Binder design against a SnoaL-like domain-containing protein

Target sequence: MTTTDLTAATTTDGPALAAELAELRATVRELSDRAAISAVCDRYAMHLDKDRGSDDWFGAVFTDDVHLVFPMGEYKGMDGLAAFQQMARTTFARTHHISGAYAIDLRGDEATVRAHLTAFHVRDAAAPSAHFAIGGHYDAHVVRTPEGWRIRSFTFDLVWNAGEAPGAKGHS

Starting minibinder, 83 residues: SKEALRKFFNIYVFLHYKLNKGTATKEDIQELKDAFEENKDEFDDDLKKAFEKVMENGFDSKDGLIKFSKELHLKFWDYFLRQ

Folding the sequences together gives this model.
Amino acid sequence: MTTTDLTAATTTDGPALAAELAELRATVRELSDRAAISAVCDRYAMHLDKDRGSDDWFGAVFTDDVHLVFPMGEYKGMDGLAAFQQMARTTFARTHHISGAYAIDLRGDEATVRAHLTAFHVRDAAAPSAHFAIGGHYDAHVVRTPEGWRIRSFTFDLVWNAGEAPGAKGHS
Amino acid sequence: SKEALRKFFNIYVFLHYKLNKGTATKEDIQELKDAFEENKDEFDDDLKKAFEKVMENGFDSKDGLIKFSKELHLKFWDYFLRQ
């Protein structure tokens, strides 16, 4: 008789356990997605600094149709991204980007991200204290792809800068 | 205007990219020259002198490209911060 009751109890508890499992899976998915979205934004900042000799990382961070917007210009697709990166790499010897404090509005397979960005640009490798710095925030649109989350658009809003080339500031 | 200066900077960025790839044409260089003339009243004297020196020495000099890049970048950061 005890075996029959256990079977009935197992049958009765099955739907409640399945619902709880579904809720846990949804929660884990949301937390995992938020972590992955933060990670792609962090990887962009890291690649900007650590992988200046290669464009091979672009596809791991961006979609093919990425749109980047900065105060002084806009860049579309992989060619636009490559041109923008080459200009920055030519202008500055080294860089150090800090991206963070992500506010993520996750909606299924898409999300918007608002974040802070501070970047230090070493102008002369022989004199690392001679740097140009910027600070501001950005808005990004990120999308889930078969290979993971990718940045589809990135709009930087510049708040401040410091440091200038010799003779550049209003002395002329 | 800010829109015109953004367009000029984009033209320069893509010319710079093409020069380093060896795919720049005379038409690409002329586009930059035309954009500079259209917007030169927006630039200060230092930027004009830097541009003239690059034109005089040609865009086939890596050192000239680097110098003009740095001057252009810093000037444009300053312009866009001022609103």

The site on the target, a SnoaL-like domain-containing protein, included a strand-and-loop segment from Phe70 to Tyr75, a helix bearing Ala83, Gln86, Met87 and Thr91, and a largely hydrophobic patch around Phe132, Ile134 and Leu158. Binder helix 1 lay against the segment and the target helix, while binder helix 4 touched both and extended over the patch.

All structures and effects on binding were computed rather than measured, with each outcome resting on a structure prediction model's assessment of the interface. Each candidate was made from, and compared with, the best design so far, called the reference.

1. The first candidate changed binder Arg6 to Leu and Leu81 to Asp. Arg6 had hydrogen-bonded to the backbone of target Phe70 and Pro71 and formed a salt bridge with Glu74, while Leu81 had touched target Leu158 and Asn161. Predicted affinity was much lower, and the binder could not be placed reliably. Removing polar bonds and putting a charge beside a hydrophobic patch could both have contributed.

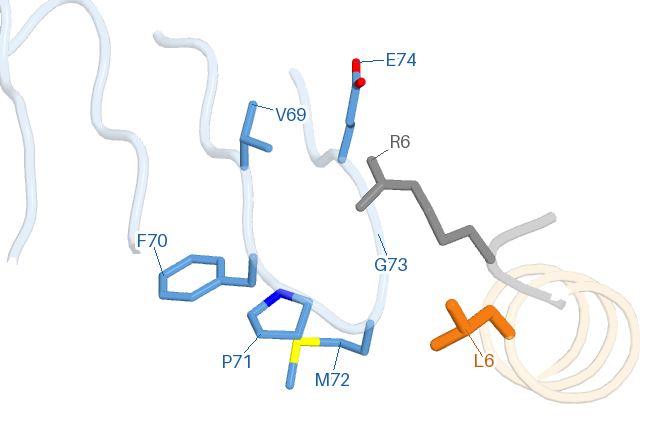
Binder Arg6 to Leu, with the old side chain gray, the new one orange, and target residues including Phe70, Pro71 and Glu74 blue. In every panel, a dashed line is a polar contact in that particular model; some don't hold up in repeat predictions, and the text doesn't count them.

2. Binder Arg6 was changed to Met and Trp77 to Ser. Arg6 had lain along target Phe70 to Glu74, and Trp77 against target Met72, Phe132, Ile134 and Leu158. This candidate had far lower predicted affinity. Its position on the target was uncertain, plausibly because serine could not cover the surface of an indole ring and methionine could not replace arginine's hydrogen bonds.

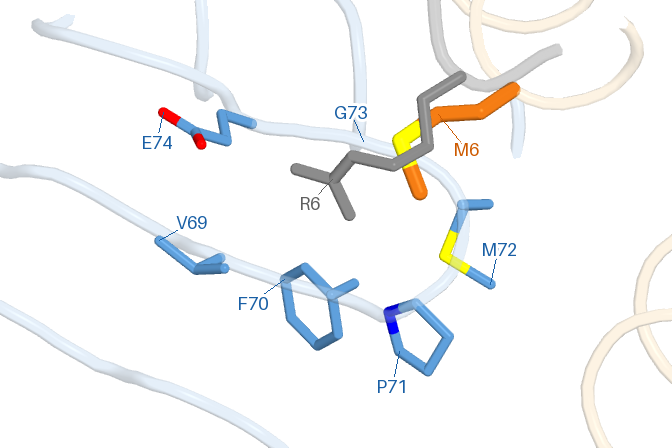
Binder Arg6 to Met beside target Phe70, Pro71, Met72 and Glu74.

3. The binder changes were Asp44 to Asn, in a loop without stable target contact, and Ser69 to Phe, where the serine had touched target Met87. Predicted affinity was lower. Neither new residue engaged the target consistently, binder Tyr12 and His16 left target Met87, and His16 lost a hydrogen bond to target Gln86. The bulky ring may have disturbed the seating of helix 1.

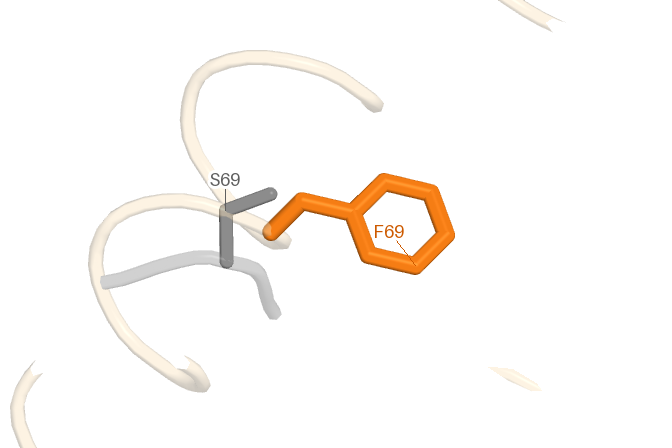
Binder Ser69 to Phe, with the old binder laid onto the new pose and no target residue near enough to draw.

4. Binder Val13 became Arg and Leu74 became Glu. Val13 had nestled among target Tyr75, Ala83 and Met87, and Leu74 had touched target Ala165. The result was much lower predicted affinity, with no dependable binding geometry. A long, charged arginine probably suited valine's compact nonpolar site poorly, although the glutamate may have shared the cost.

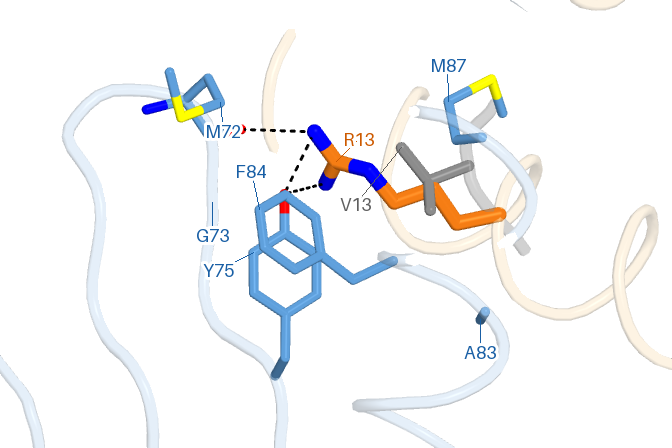
Binder Val13 to Arg among target Tyr75, Ala83, Phe84 and Met87.

5. This candidate combined binder Arg6 to Tyr with Tyr17 to Val. Arg6 had bonded to target Phe70, Pro71 and Glu74, and Tyr17 had covered target Ala82, Ala83 and Gln86. Predicted affinity came out far lower, and the model did not settle on a pose. Losing both arginine's polar reach and a broad ring against the target helix may have unseated helix 1.

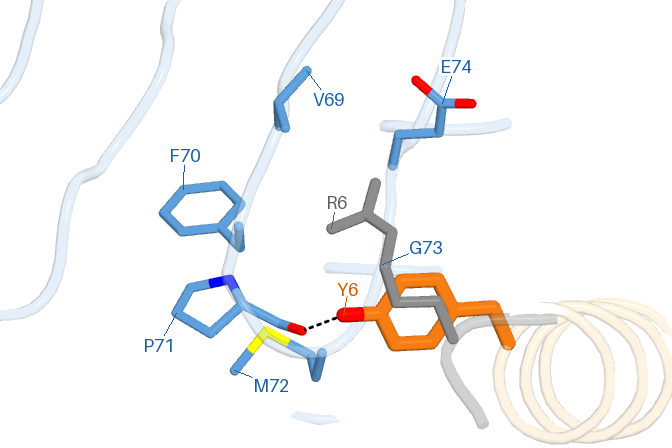
Binder Arg6 to Tyr along target Val69 to Glu74.

6. Binder Val13 was changed to Glu and Ser69 to Leu. Both had touched target Met87, with Val13 also meeting target Tyr75 and Ala83. The pair gave much lower predicted affinity, leaving the starting design as the reference. No reliable pose emerged, but burying a carboxylate and crowding Met87 were both plausible causes.

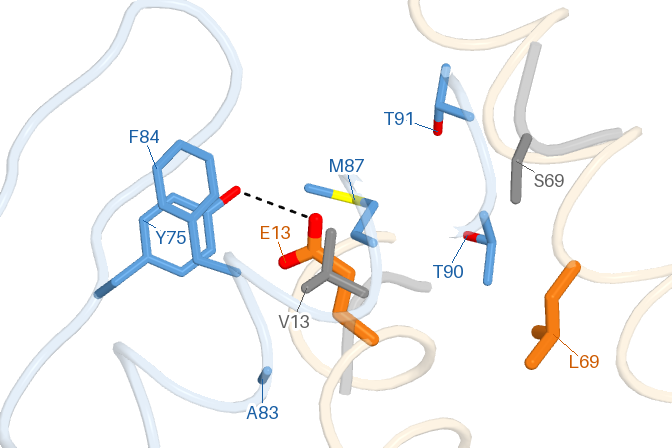
Binder Val13 to Glu and Ser69 to Leu near target Tyr75, Ala83, Met87 and Thr91.

7. Binder Arg6 became Gln and Phe14 became Tyr. Arg6 had held the backbone of target Phe70 and Pro71 and paired with Glu74, while Phe14 had rested on target Gly80 and Ala83. Predicted affinity was higher, and both changes entered the reference. Gln6 kept the Pro71 hydrogen bond without the salt bridge, and Tyr14 added target Tyr75 to the old ring's contacts. Target Met87 exchanged binder Tyr12 and His16 for Phe9 and Trp77. A neutral hydrogen-bond donor apparently sufficed at position 6, but the gain could not be assigned to either change alone.

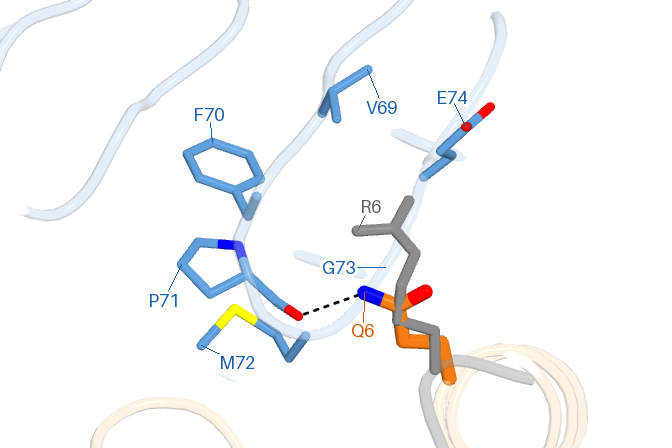
Binder Arg6 to Gln beside target Pro71, Gly73 and Glu74.

8. The changes were binder Asn10 to His and His73 to Tyr. Asn10 had hydrogen-bonded to the backbone of target Glu74, and His73 to target Thr91 and the backbone of Met87. Predicted affinity was far lower than the reference's. His10 kept its bond, but Tyr73 lay against target Met87, Thr91 and Phe92 without hydrogen bonding, and the binder shifted. The larger ring probably could not reproduce histidine's bonding geometry.

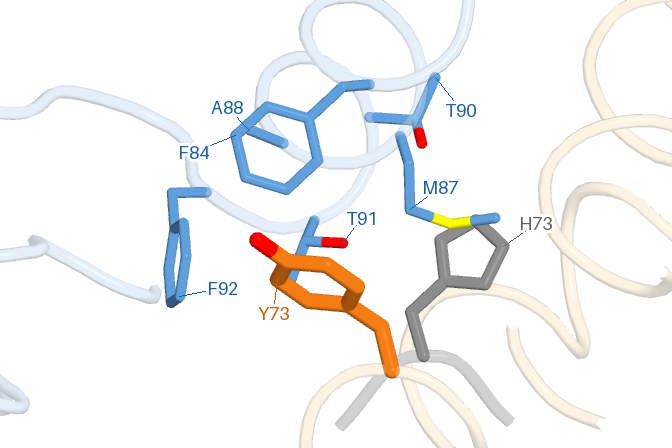
Binder His73 to Tyr beside target Met87, Thr90, Thr91 and Phe92.

9. Binder Asp46 was changed to Pro and Arg82 to Glu. Asp46, in helix 3, had made no lasting target contact, and Arg82 had only grazed target Ala165. Much lower predicted affinity followed. Neither replacement held a contact, and binder Trp77 lost target Met87 and Phe92. The contacts offered no clear explanation, though proline may have altered the fold, or glutamate may have been repelled by target Glu164.

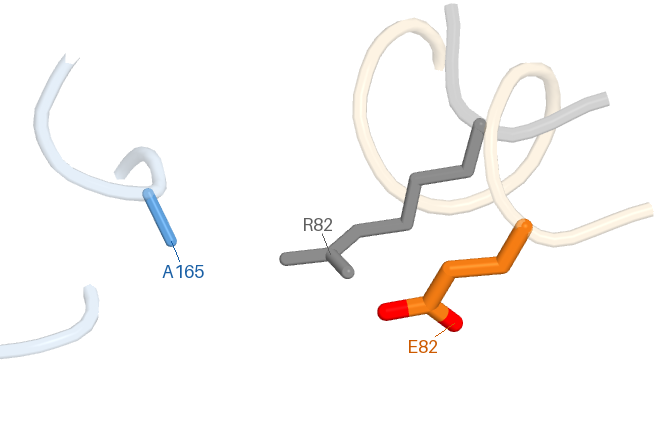
Binder Arg82 to Glu near target Ala165.

10. Binder Asn20 became Val and Ile66 became Trp. Asn20 had rested against target Gln86, and Ile66 had just reached target Thr90. The candidate's predicted affinity was lower. Val20 still touched Gln86 and Trp66 lay on Thr90, but binder Phe9 and Trp77 lost target Met87. Extra bulk at the edge may have disturbed central packing, and valine offered the target glutamine no polar partner.

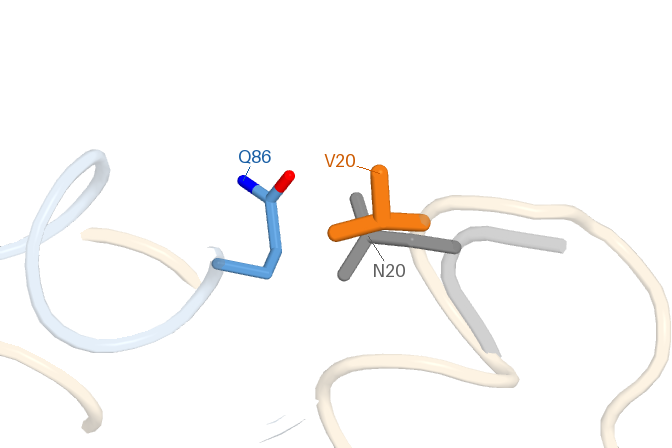
Binder Asn20 to Val beside target Gln86.

11. This candidate changed binder Trp77 to Asn and Phe80 to Val. Trp77 had sat among target Met72, Met87, Phe92, His121, Phe132 and Pro166, and Phe80 against target Pro71 and Met72. Predicted affinity was much lower. Asn77 retained only Phe132 and Val80 only Pro71, suggesting that the smaller side chains left much of this hydrophobic surface uncovered.

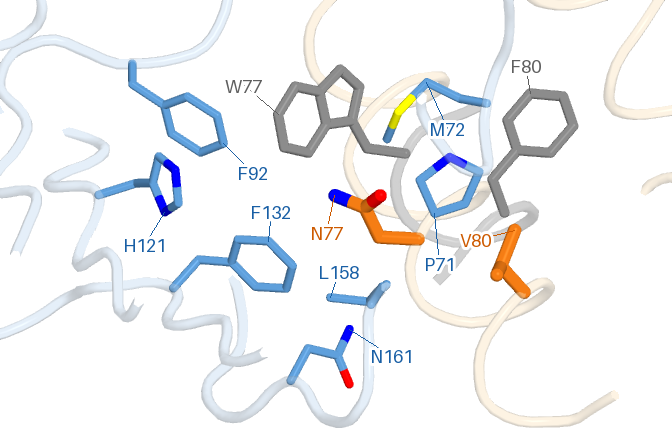
Binder Trp77 to Asn and Phe80 to Val near target Pro71, Met72, Phe92 and Phe132.

12. Binder Asp78 was changed to Phe and Arg82 to Asn. Asp78 had touched target Pro166 and Gly167, while Arg82 had brushed target Ala165. Predicted affinity was higher, and this candidate became the reference. Phe78 spread across target Phe132, Glu164, Ala165 and Pro166, and Asn82 hydrogen-bonded to target Asn161. Broader nonpolar coverage and the new bond probably secured the end of helix 4, although their separate contributions were untested.

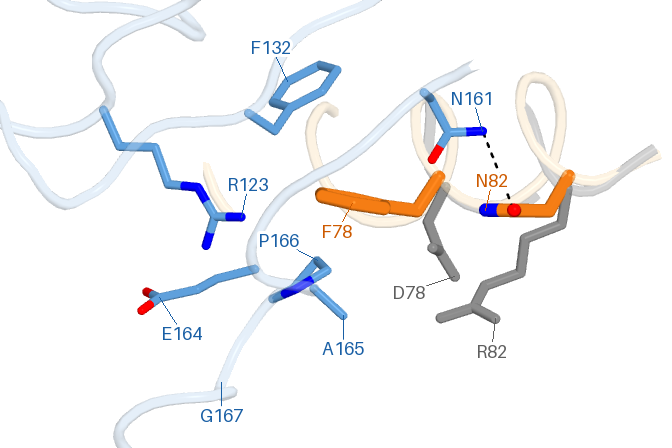
Binder Asp78 to Phe and Arg82 to Asn near target Phe132, Asn161, Ala165 and Pro166.

13. The binder changes were Ile66 to Leu and Leu74 to Pro. Ile66 had no persistent target contact, whereas Leu74 had met target Thr91, Phe92 and Pro166. Together they gave far lower predicted affinity. Leu66 stayed uninvolved, Pro74 traded target Phe92 for Arg123, and binder Lys70 lost its hold on target Thr91 and Arg123. Proline, which lacks a backbone amide hydrogen, likely distorted helix 4.

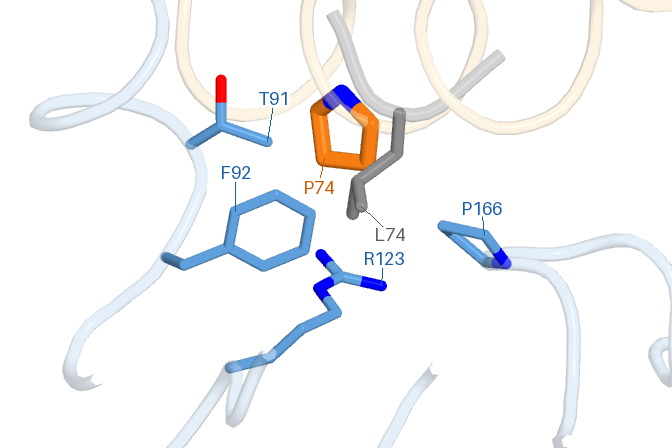
Binder Leu74 to Pro among target Thr91, Phe92, Arg123 and Pro166.

14. Binder Lys26 became Asp and His73 became Leu. Lys26, in helix 2, had no regular target partner, while His73 had hydrogen-bonded to target Thr91 and the backbone of Met87. Predicted affinity was much lower. Asp26 remained off the interface, and Leu73 still touched target Met87, Thr90 and Thr91 but made no hydrogen bonds. Taken with candidate 8, this suggested that packing alone could not replace the histidine, though each candidate carried a second change.

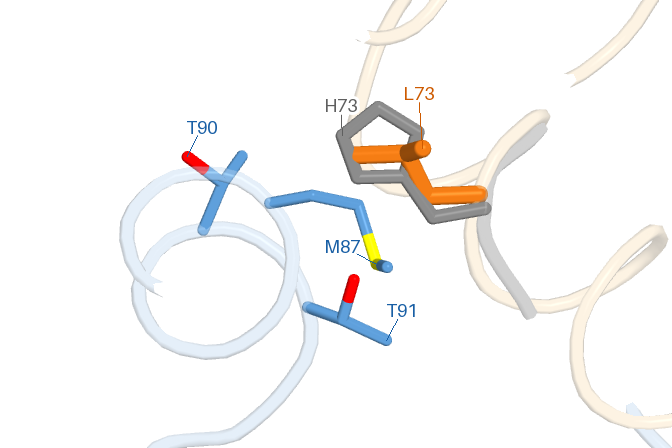
Binder His73 to Leu beside target Met87, Thr90 and Thr91.

15. Binder Gln6 was changed to Ile and Asn10 to Arg. The old residues had hydrogen-bonded to the target backbone at Pro71 and Glu74, respectively. The outcome was lower predicted affinity. Ile6 touched target Met72 and Arg10 touched target Tyr75, but the backbone bonds disappeared, as did the bond from binder Asn82 to target Asn161. The new packing apparently did not repay those losses.

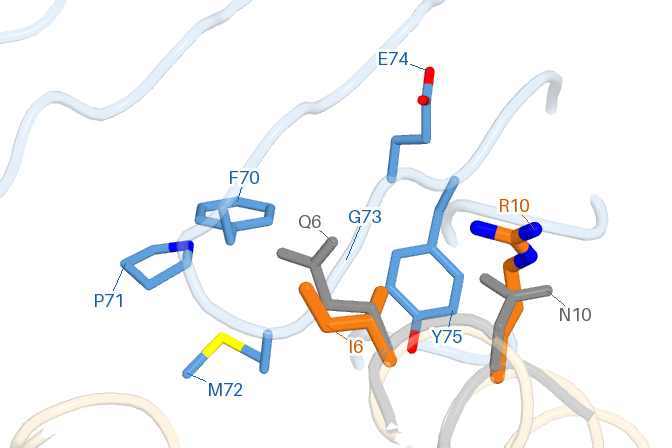
Binder Gln6 to Ile and Asn10 to Arg along target Phe70 to Tyr75.

16. This candidate paired binder Tyr17 to Asn with Lys70 to Thr. Tyr17 had covered target Ala82, Ala83 and Gln86, and Lys70 had touched target Thr91 and hydrogen-bonded to the backbone of Arg123. Predicted affinity was far lower, and the binder's placement was unreliable. The shorter side chains may have failed to reach their partners, loosening both interface helices at once.

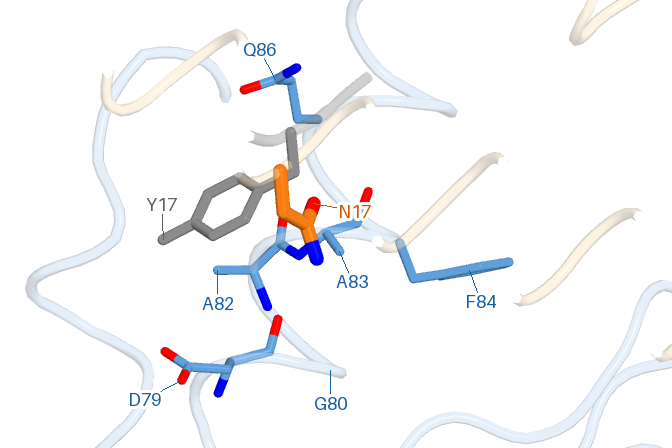
Binder Tyr17 to Asn, with the variant laid onto the earlier design's pose, near target Ala82, Ala83 and Gln86.

17. Binder Val13 and Asn20 were both changed to Gly. Val13 had fitted among target Tyr75, Ala83 and Met87, and Asn20 had hydrogen-bonded to target Gln86. Predicted affinity came out much lower. Gly13 only skimmed Ala83 and Met87, Gly20 held no contact, and binder Tyr17 lost target Gln86. Glycine probably left a cavity at position 13 and made helix 1 less stable.

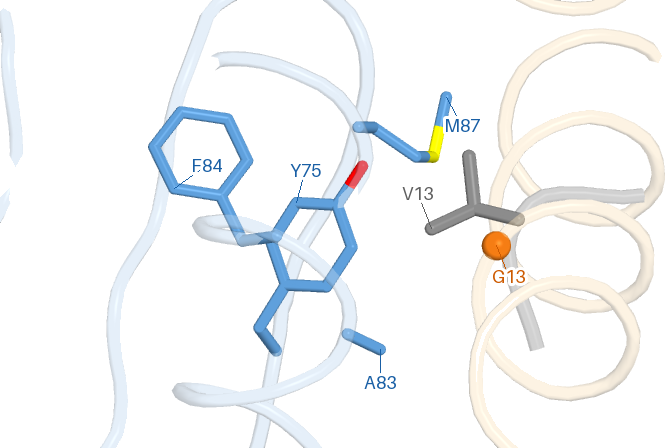
Binder Val13 to Gly among target Tyr75, Ala83, Phe84 and Met87.

The best design was candidate 12, which carried Arg6 to Gln, Phe14 to Tyr, Asp78 to Phe and Arg82 to Asn. Its predicted affinity was much higher than the starting design's, and its interface was modelled with confidence.

Final sequence: SKEALQKFFNIYVYLHYKLNKGTATKEDIQELKDAFEENKDEFDDDLKKAFEKVMENGFDSKDGLIKFSKELHLKFWFYFLNQ

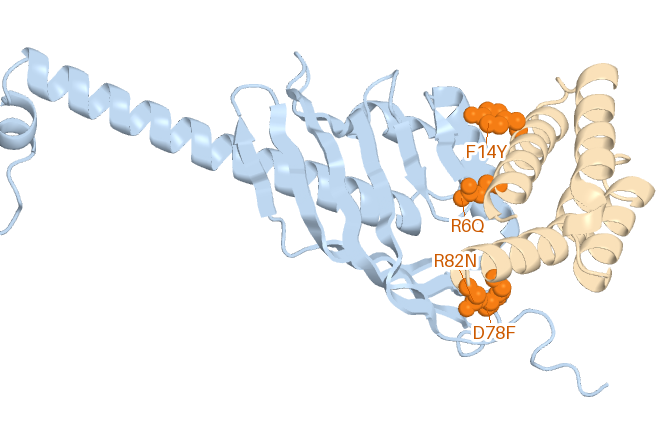
The whole final complex, with the target pale blue, the binder pale orange and the side chains that differ from the start shown as orange spheres.

The predictions favored a hydrophobic interface across two binder helices, supported by specific hydrogen bonds. Because changes always came in pairs, the preference at each position remained an inference. On helix 1, the favored arrangement had compact, nonpolar Val13 among target Tyr75, Ala83 and Met87, aromatic Phe9 on target Met72 and Met87, and the rings of Tyr14 and Tyr17 over the target helix. Binder amides Gln6 and Asn10 bonded to the target backbone at Pro71 and Glu74, while polar His16 and Asn20 engaged target Gln86.

On helix 4, the predictions favored His73 for hydrogen bonding to target Met87 and Thr91, and large aromatics at binder positions 77, 78 and 80 to cover the surface around target Met72, Phe132 and Pro166. Binder Leu74 and Leu81 extended that nonpolar face, and Lys70 and Asn82 supplied bonds to target Arg123 and Asn161. The predictions argued against charge or glycine at binder position 13, smaller side chains at 17, 77 and 80, added bulk at 66 and 69, proline within the helices, acidic residues at 74, 81 and 82, and giving up the hydrogen bonds at 6, 10 and 73 for packing alone.